# Tuning a minibinder against a Fusarium AA1-like domain-containing protein

The site on this Fusarium AA1-like domain-containing protein posed a mixed chemical problem. Greasy side chains on its strands lay beside charged groups and loops with exposed backbone, so a helical binder had to cover hydrophobic surface without stranding polar atoms. Every structure and binding outcome here came from computation, and nothing was measured.

Target: MASRELLVVILNHTNEELNLELESPSLEHAHWLASSDSRPPQEILAGESGMLRCEPNHMGRGFEGSVTYRIVGFEMNNKVTFSWNIPYVGLNKYNCSYPADAFNVKVLGGRGNQAVVVFVFEPSLRSDTN

Starting binder: MTEEEKKKARIAFAVRQLEFRRGHLEKLIEKYKEYQRTGDLEVLVKFVNSPILAKNVDWLIERDKELIEGLEKEIEKLKQ

Predicted starting complex, target first:
């Protein structure tokens, strides 16, 4: 009946533009939903957000994926990656990589079979960074 | 880069983020007030480009305030 589905919201809470990397996105054992707003956007402008939706290729299996954006205006250490691992059984897992000297990513939500996860890309607050 | 140059660059980065965030909060509050007056959630959806985030506008406002405070503290710390 209801299939496992993931909605990813990427909130660009910075003054930087994000451009999708040429070799991104990556999906394993999953596909994007058919709607036009289900694929990762090519750009996420400063202060805006992007969405993507994916579901497993096979109802009895987990899936995983990632999306990598280039942070415009930086020549080095200029990529942020948002990753998910949605197992058939067990807790959903999310992982991020980012230039920690300047930026941080918070992960909100993302539980359950109809999961909605919000990745919040923001400036690093050194006193609050863990 | 010298230590002084690194500090100035970090302050400049934080100031730009702070100024952007202050402007964003002001606009977000304007859109929230418009939503309150009209009942039209689409005003918020268009501004934040997400129905999920628009339905959580209170959180967005609070996060903008938190980020502003954090950036202000970071700048003060760097100037010491």
């Amino acid at each position: 009946m209801a299939s496992r589905e993931l909605l990813v919201v990427i909130l660009n809470h910075t003054n930087e533009e994000l451009n999708l990397e040429l070799e991104s996105p990556s999906l394993e054992h999953a596909h994007w939903l058919a709607s036009s707003d289900s694929r990762p956007p090519q750009e996420i402008l400063a202060g805006e957000s992007g969405m993507l939706r994916c579901e497993p290729n096979h109802m009895g299996r987990g899936f995983e994926g990632s999306v990598t954006y280039r942070i415009v205006g930086f020549e080095m250490n200029n990529k942020v990656t948002f990753s998910w691992n949605i197992p058939y059984v067990g807790l959903n897992k999310y992982n991020c990589s980012y230039p920690a000297d300047a930026f941080n990513v918070k992960v909100l939500g993302g539980r359950g079979n109809q999961a909605v996860v919000v990745f919040v890309f923001e400036p690093s607050l050194r006193s609050d960074t863990n | 880069m010298t230590e002084e140059e690194k500090k100035k660059a970090r302050i400049a980065f934080a100031v730009r983020q702070l100024e952007f965030r202050r402007g964003h909060l002001e606009k977000l509050i304007e859109k929230y007030k418009e939503y309150q007056r009209t009942g039209d959630l689409e005003v918020l959806v268009k501004f934040v480009n997400s129905p999920i985030l628009a339905k959580n506008v209170d959180w967005l406002i609070e996060r903008d305030k938190e980020l502003i405070e954090g950036l202000e503290k970071e700048i003060e710390k760097l100037k010491q």

The 80-residue binder reached the site through helix 1, helix 3, and the end of helix 2 with its following loop. Each mutant was built on the current lead, meaning the best design up to then, and compared with it. Substituted residues always belong to the binder, and their contact partners to the target.

## W59V

Trp59, on helix 3, rested on target Leu11 and Leu108. After W59V, the binder was predicted to hold on far more loosely, so the starting design stayed. No reliable bound arrangement emerged. Valine was probably too small to cover the leucines as the broad indole had.

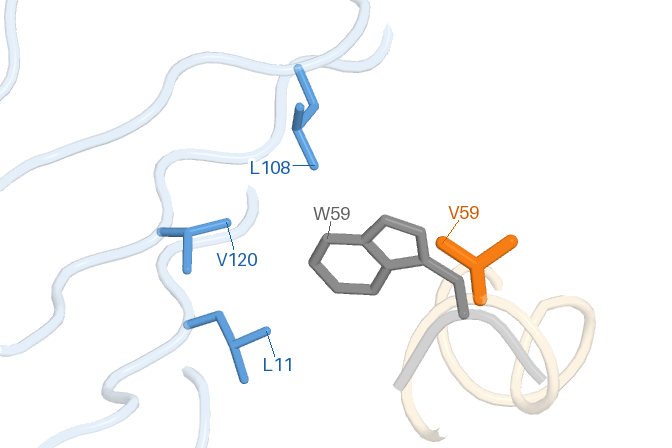
W59V near target Leu11, Leu108 and Val120, with the old side chain gray, the new one orange and target residues blue. Here and below, any dashes link polar atoms that lie close in one sampled model; the text goes by what most predictions agree on, which may be fewer bonds.

## V48Y+L53E

Val48, ending helix 2, hydrogen-bonded through its backbone to target Ser49, while Leu53 on helix 3 lay against Val9 and Leu11. This mutant was modelled as about as good a binder as the current lead and was not kept. Tyr48 made a backbone bond to Ser49, and Glu53 traded Val9 for a Ser49 hydrogen bond. Binder Asn49 lost its bonds to that serine, so gains and losses may have cancelled.

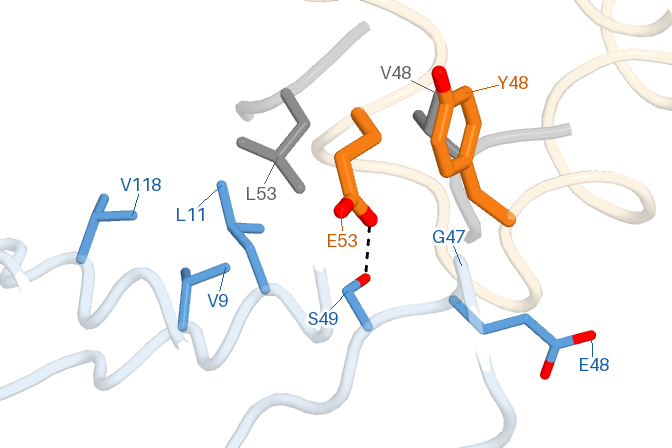
V48Y+L53E near target Val9, Leu11 and Ser49.

## Q17L+K77Y

Gln17, on helix 1, hydrogen-bonded to target Glu16 and the Asn15 backbone, and leaned on Asn15 and Pro123. Lys77, late in helix 3, only grazed Ser127. The computed outcome was strongly negative for binding, and the pair was dropped. The mutant found no convincing placement. Leucine cannot supply glutamine's side-chain hydrogen bonds, making it the likelier culprit, though it was not tested alone.

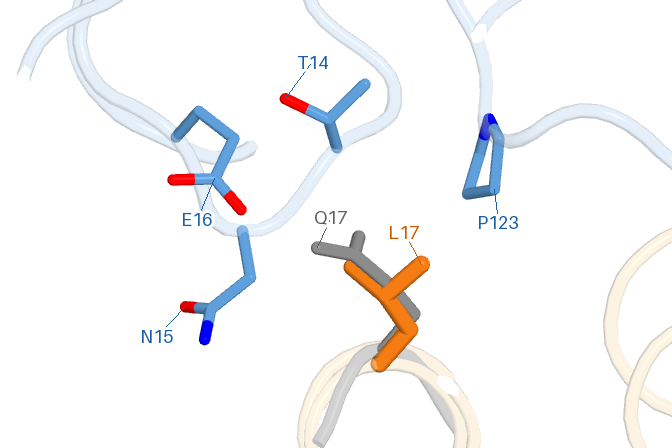
Q17L, overlaid on the earlier design's pose, near target Asn15, Glu16 and Pro123.

## R21L

Arg21, on helix 1, lay against target His13 and hydrogen-bonded to its ring and backbone. R21L was predicted to leave the binder better able to bind, and it became the current lead. Leu21 merely brushed His13 and Pro123, while binder Ile52 shifted from Val9 to Val116 and Trp59 reached Val120. Perhaps confining a long, charged side chain had cost more than its hydrogen bonds repaid.

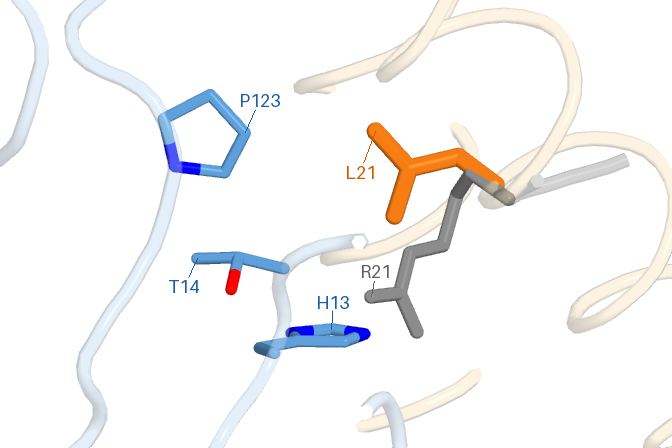
R21L near target His13, Thr14 and Pro123.

## R10M+F13V

On helix 1, Arg10 bonded to the target's Ser124 backbone, and Phe13 nestled against Phe74, Ala102 and Phe103. Basically, R10M+F13V pushed predicted binding sharply downward and was discarded. Neither new residue kept a lasting contact. Losing a polar anchor and an aromatic one together probably loosened this end of the helix, though their shares could not be separated.

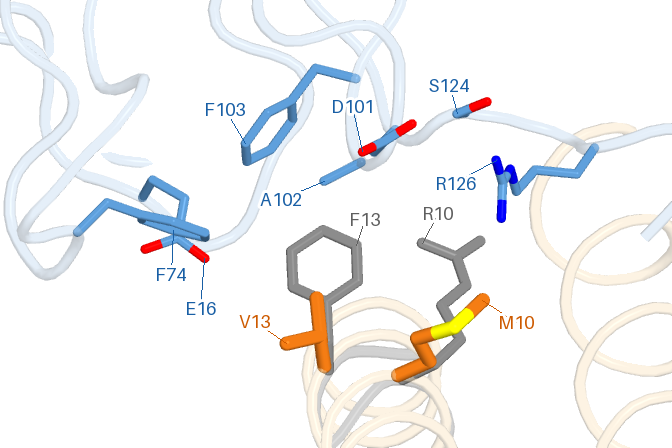
R10M+F13V near target Phe74, Ala102, Phe103 and Ser124.

## D64Q

Asp64, on helix 3, hydrogen-bonded to target His13. The modelled effect of D64Q on binding was detrimental, so aspartate stayed. Gln64 kept the bond and even added packing on His13, so the contacts did not explain the loss. The longer side chain may have fitted less comfortably.

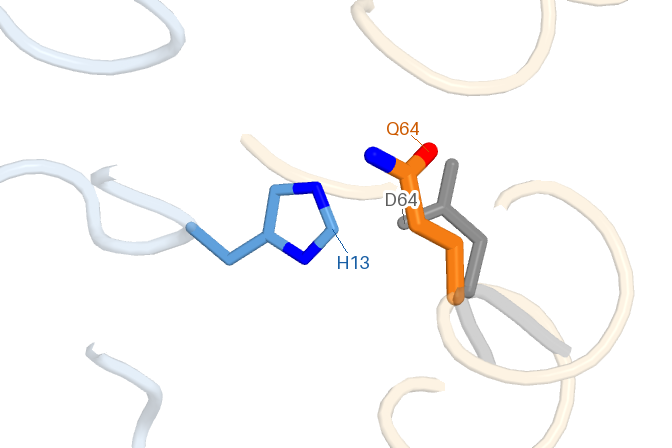
D64Q beside target His13.

## L67V+L71H

On helix 3, Leu67 touched target Glu122 and Leu125, and Leu71 also met Leu125. After these substitutions, the predicted grip was much looser than the current lead's, and both were dropped. Val67 lost Leu125 and scarcely reached His13 or Glu122, while His71 sat on Pro123 and Leu125. An underfilled position 67, a polar ring on greasy surface, or both could have been responsible.

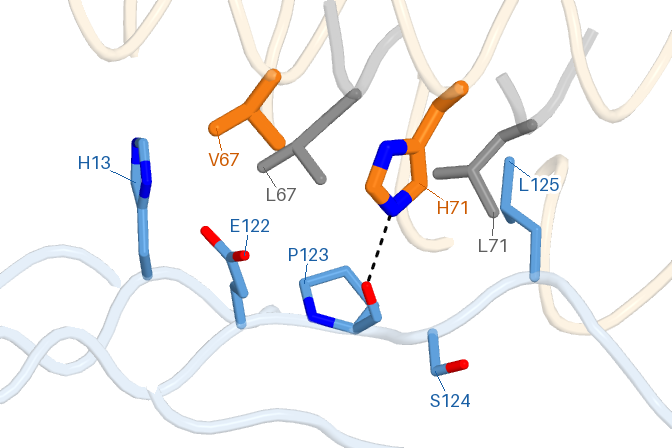
L67V+L71H near target His13, Glu122, Pro123 and Leu125.

## I11L

Ile11, on helix 1, had no persistent target contact. I11L was predicted to bind about as well as the current lead and was not adopted. Leu11 stayed clear of the target too, so this similar side chain presumably had little to change.

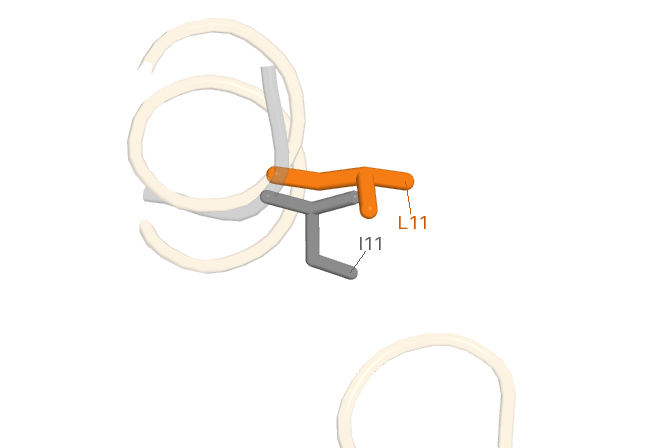
I11L, with no target residue close enough to draw.

## L21V+H24N

On helix 1, Leu21 skimmed target His13 and Pro123, and His24 skimmed His13 and Gly47. The computed outcome was flat for binding, leaving the current lead in place. Val21 lost steady contact, and Asn24 only brushed His13. Binder Phe20 moved from Ala46 to His13, perhaps compensating for what little was lost.

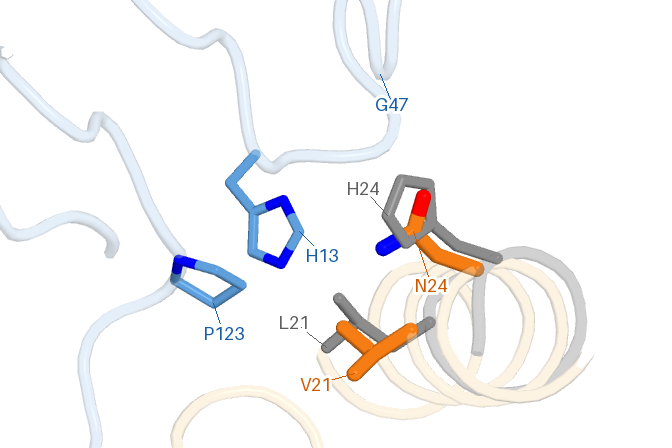
L21V+H24N near target His13, Gly47 and Pro123.

## A14L+R63Y

Ala14, on helix 1, had no regular partner. Arg63, on helix 3, formed a salt bridge with target Glu122 and lay against His13 and the like-charged Lys106. The pair was predicted to leave the binder better able to bind, and both substitutions were carried forward.

Tyr63 rested on Val120 and hydrogen-bonded to Glu122, while Leu14 lightly touched Pro123 and Ser124. Binder His24 also gained a bond to the Gly47 backbone. Tyrosine plausibly satisfied the glutamate without repelling the lysine, but neither substitution was isolated.

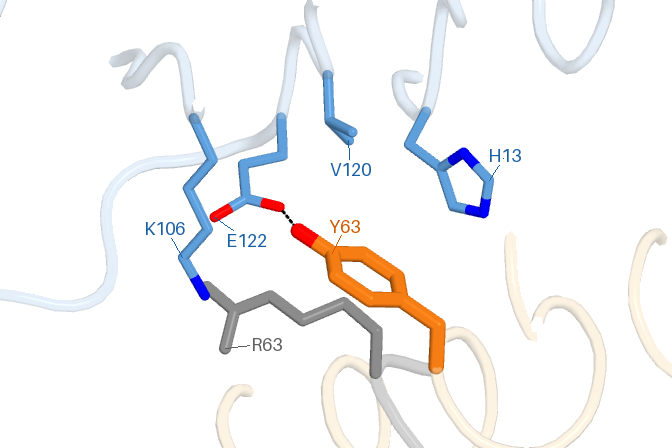
R63Y near target His13, Lys106, Val120 and Glu122.

## L14T+L21F

On helix 1, Leu14 grazed target Pro123 and Ser124, and Leu21 now sat against His13. Basically, L14T+L21F pushed modelled binding downward and was rejected. Thr14 fell out of contact, while Phe21 touched His13 and Thr14 of the target. Binder His24 lost packing on Gly47, and Asp64 on His13, hinting that the ring crowded its neighbors, although the loss of Leu14 may also have mattered.

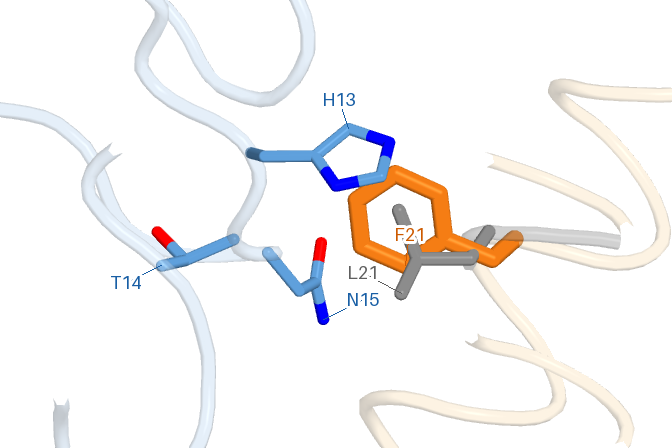
L21F near target His13, Thr14 and Asn15.

## Q17V+Y63P

Gln17 still bonded to target Asn15 and Glu16, and Tyr63 engaged Val120 and Glu122. The predicted effect on binding was severely detrimental, so neither substitution survived. The complex had no dependable pose. Both side chains lost their hydrogen-bonding groups, and proline could also have distorted helix 3.

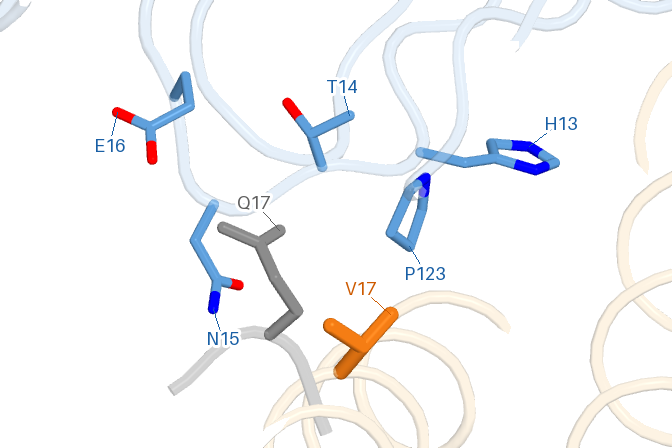
Q17V near target Asn15, Glu16 and Pro123.

## D64T+L67F

On helix 3, Asp64 bonded to and touched target His13, while Leu67 lay on His13 and Glu122. After D64T+L67F, the binder was expected to hold on more tightly, making this the current lead.

Thr64 preserved both His13 interactions, and Phe67 spread across His13, Glu122, Pro123 and Leu125. Binder Tyr63 added a hydrogen bond to Lys106. The ring's wider coverage was a plausible cause, consistent with the earlier Val67 mutant, but threonine may have contributed.

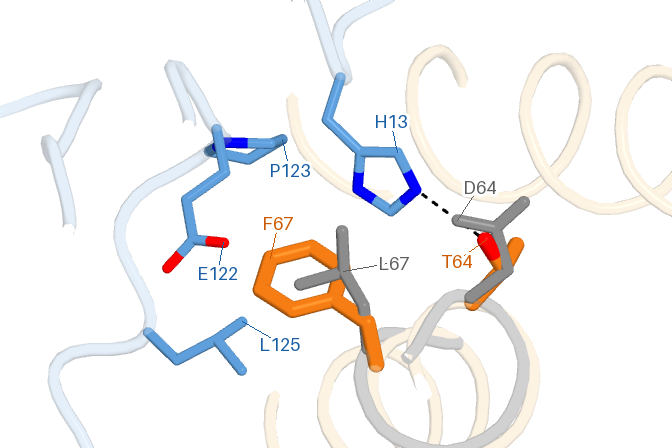
D64T+L67F near target His13, Glu122, Pro123 and Leu125.

## H24F+L71F

His24, on helix 1, touched target Gly47 and bonded to its backbone, while Leu71 on helix 3 met Leu125. This mutant was modelled as a worse binder than the current lead and was set aside. Phe24 kept the packing but lost the bond, and Phe71 covered Pro123 and Leu125. The missing bond may have mattered, although an earlier pair with a ring at 71 had also fared poorly.

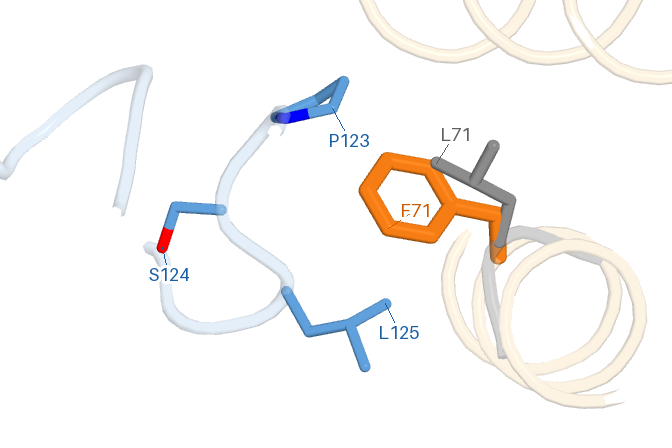
L71F near target Pro123, Ser124 and Leu125.

## S50K+E74R

Ser50, in the loop before helix 3, lightly touched target Val9 and Ser49. Glu74, on helix 3, lay against Ser127 and bonded to its backbone. The computed outcome was negative for binding, and the pair was dropped. Lys50 reached Ser49, Gly50 and Met51, while Arg74 touched Leu125 and Ser127 without the bond. Binder Ile52 lost Leu7 and Leu53 lost Leu11, suggesting disturbed packing on the strand.

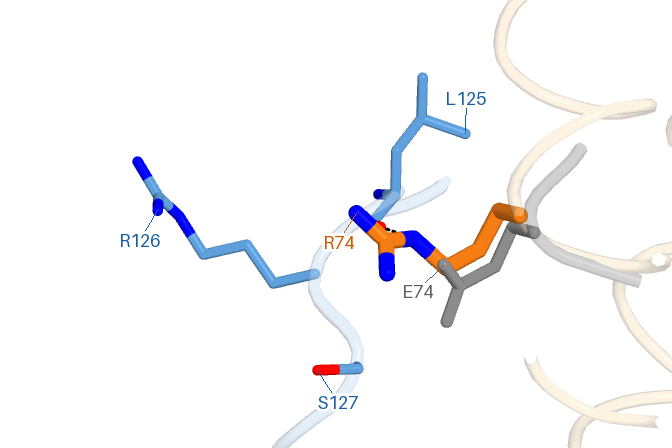
E74R near target Leu125, Arg126 and Ser127.

## F20Y+L53I

Phe20, on helix 1, covered target Thr14, Asn15, Ala46 and Gly47, and Leu53 on helix 3 contacted Val9 and Leu11. The mutant was predicted to be just as able to bind and was not retained. Tyr20 added bonds to the Ala46 and Gly47 backbones, but binder His24 lost its Gly47 bond and Ile53 lost Leu11. It looked like an even trade.

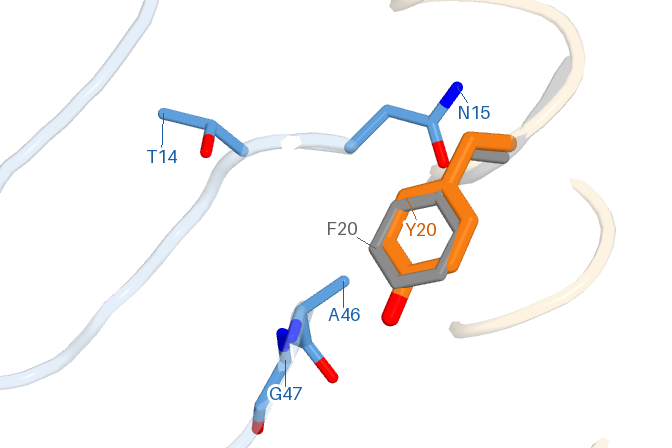
F20Y near target Thr14, Asn15, Ala46 and Gly47.

## Q17L+L53Y

Gln17 held its bonds to the target's Asn15 and Glu16, and Leu53 lay on Val9 and Leu11. Basically, Q17L+L53Y pushed computed binding far downward and was discarded. Again no credible pose appeared. Tyr53 may have been too bulky, but every mutant with a nonpolar residue at 17 had now behaved this way.

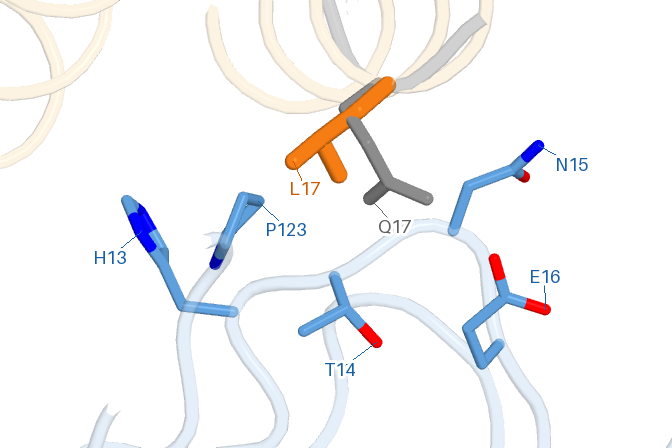
Q17L, superimposed on the earlier design's pose, near target Asn15, Glu16 and Pro123.

## R10Y+Q17H

On helix 1, Arg10 bonded to the target's Ser124 backbone near the like-charged Arg126, while Gln17 bonded to Asn15 and Glu16. The predicted effect on binding was neutral, so the current lead stood. Tyr10 bonded to the Ser124 and Arg126 backbones. His17 kept the Asn15 backbone bond and touched Thr14, Glu16 and Pro123. Unlike leucine or valine, histidine could still hydrogen-bond, which probably explained the tolerance.

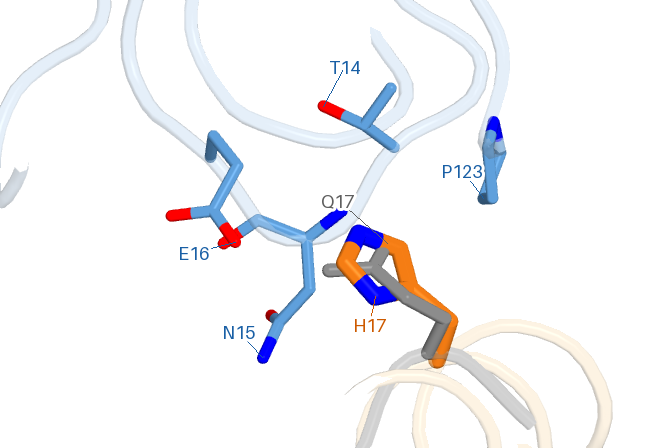
Q17H near target Thr14, Asn15, Glu16 and Pro123.

## N49F+I52M

Asn49, in the binder's loop, bonded to the target's Ser49 backbone, and Ile52 on helix 3 touched Leu7, Val9 and Val116. After N49F+I52M, the modelled grip was about as tight as before, and the pair was not kept. Phe49 lay on Glu48, and Met52 retained only Val9. This edge of the interface seemed forgiving.

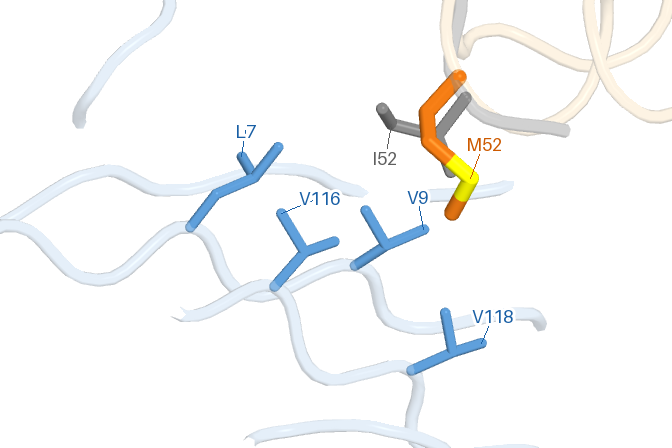
I52M near target Leu7, Val9, Val116 and Val118.

## What this target wants from a binder

The best design combined A14L+R21L+R63Y+D64T+L67F and was predicted to bind far better than the start, with a confidently modelled interface.

Final binder: MTEEEKKKARIAFLVRQLEFLRGHLEKLIEKYKEYQRTGDLEVLVKFVNSPILAKNVDWLIEYTKEFIEGLEKEIEKLKQ

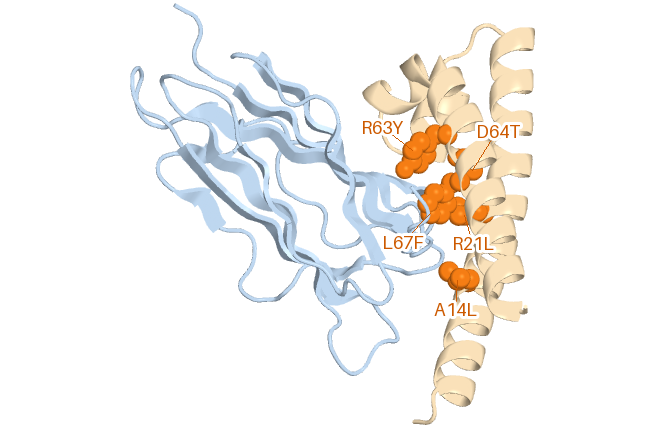
The whole final complex, with the target pale blue, the binder pale orange and side chains differing from the start as orange spheres.

On helix 3, the predictions favored a large aromatic at 59 over target Leu108, tyrosine at 63 serving Lys106 and Glu122, and phenylalanine at 67 spanning His13 to Leu125. A short hydrogen-bonding residue suited 64, and leucine suited 71.

On helix 1, they favored a hydrogen-bonding side chain at 17 for the target's Asn15 backbone, aromatics at 13 and 20, and a modest aliphatic at 21 beside His13. Backbone bonds from binder positions 10, 24 and 74 to the target's loops and strand edge completed the interface, while 48, 49, 52 and 53 tolerated some change.

The predictions argued against shrinking 13, 59 or 67, nonpolar residues at 17, glutamine at 64, proline within helix 3, and rings at 71. Only the warnings at 59 and 64 rested on single substitutions; the rest were inferred from pairs.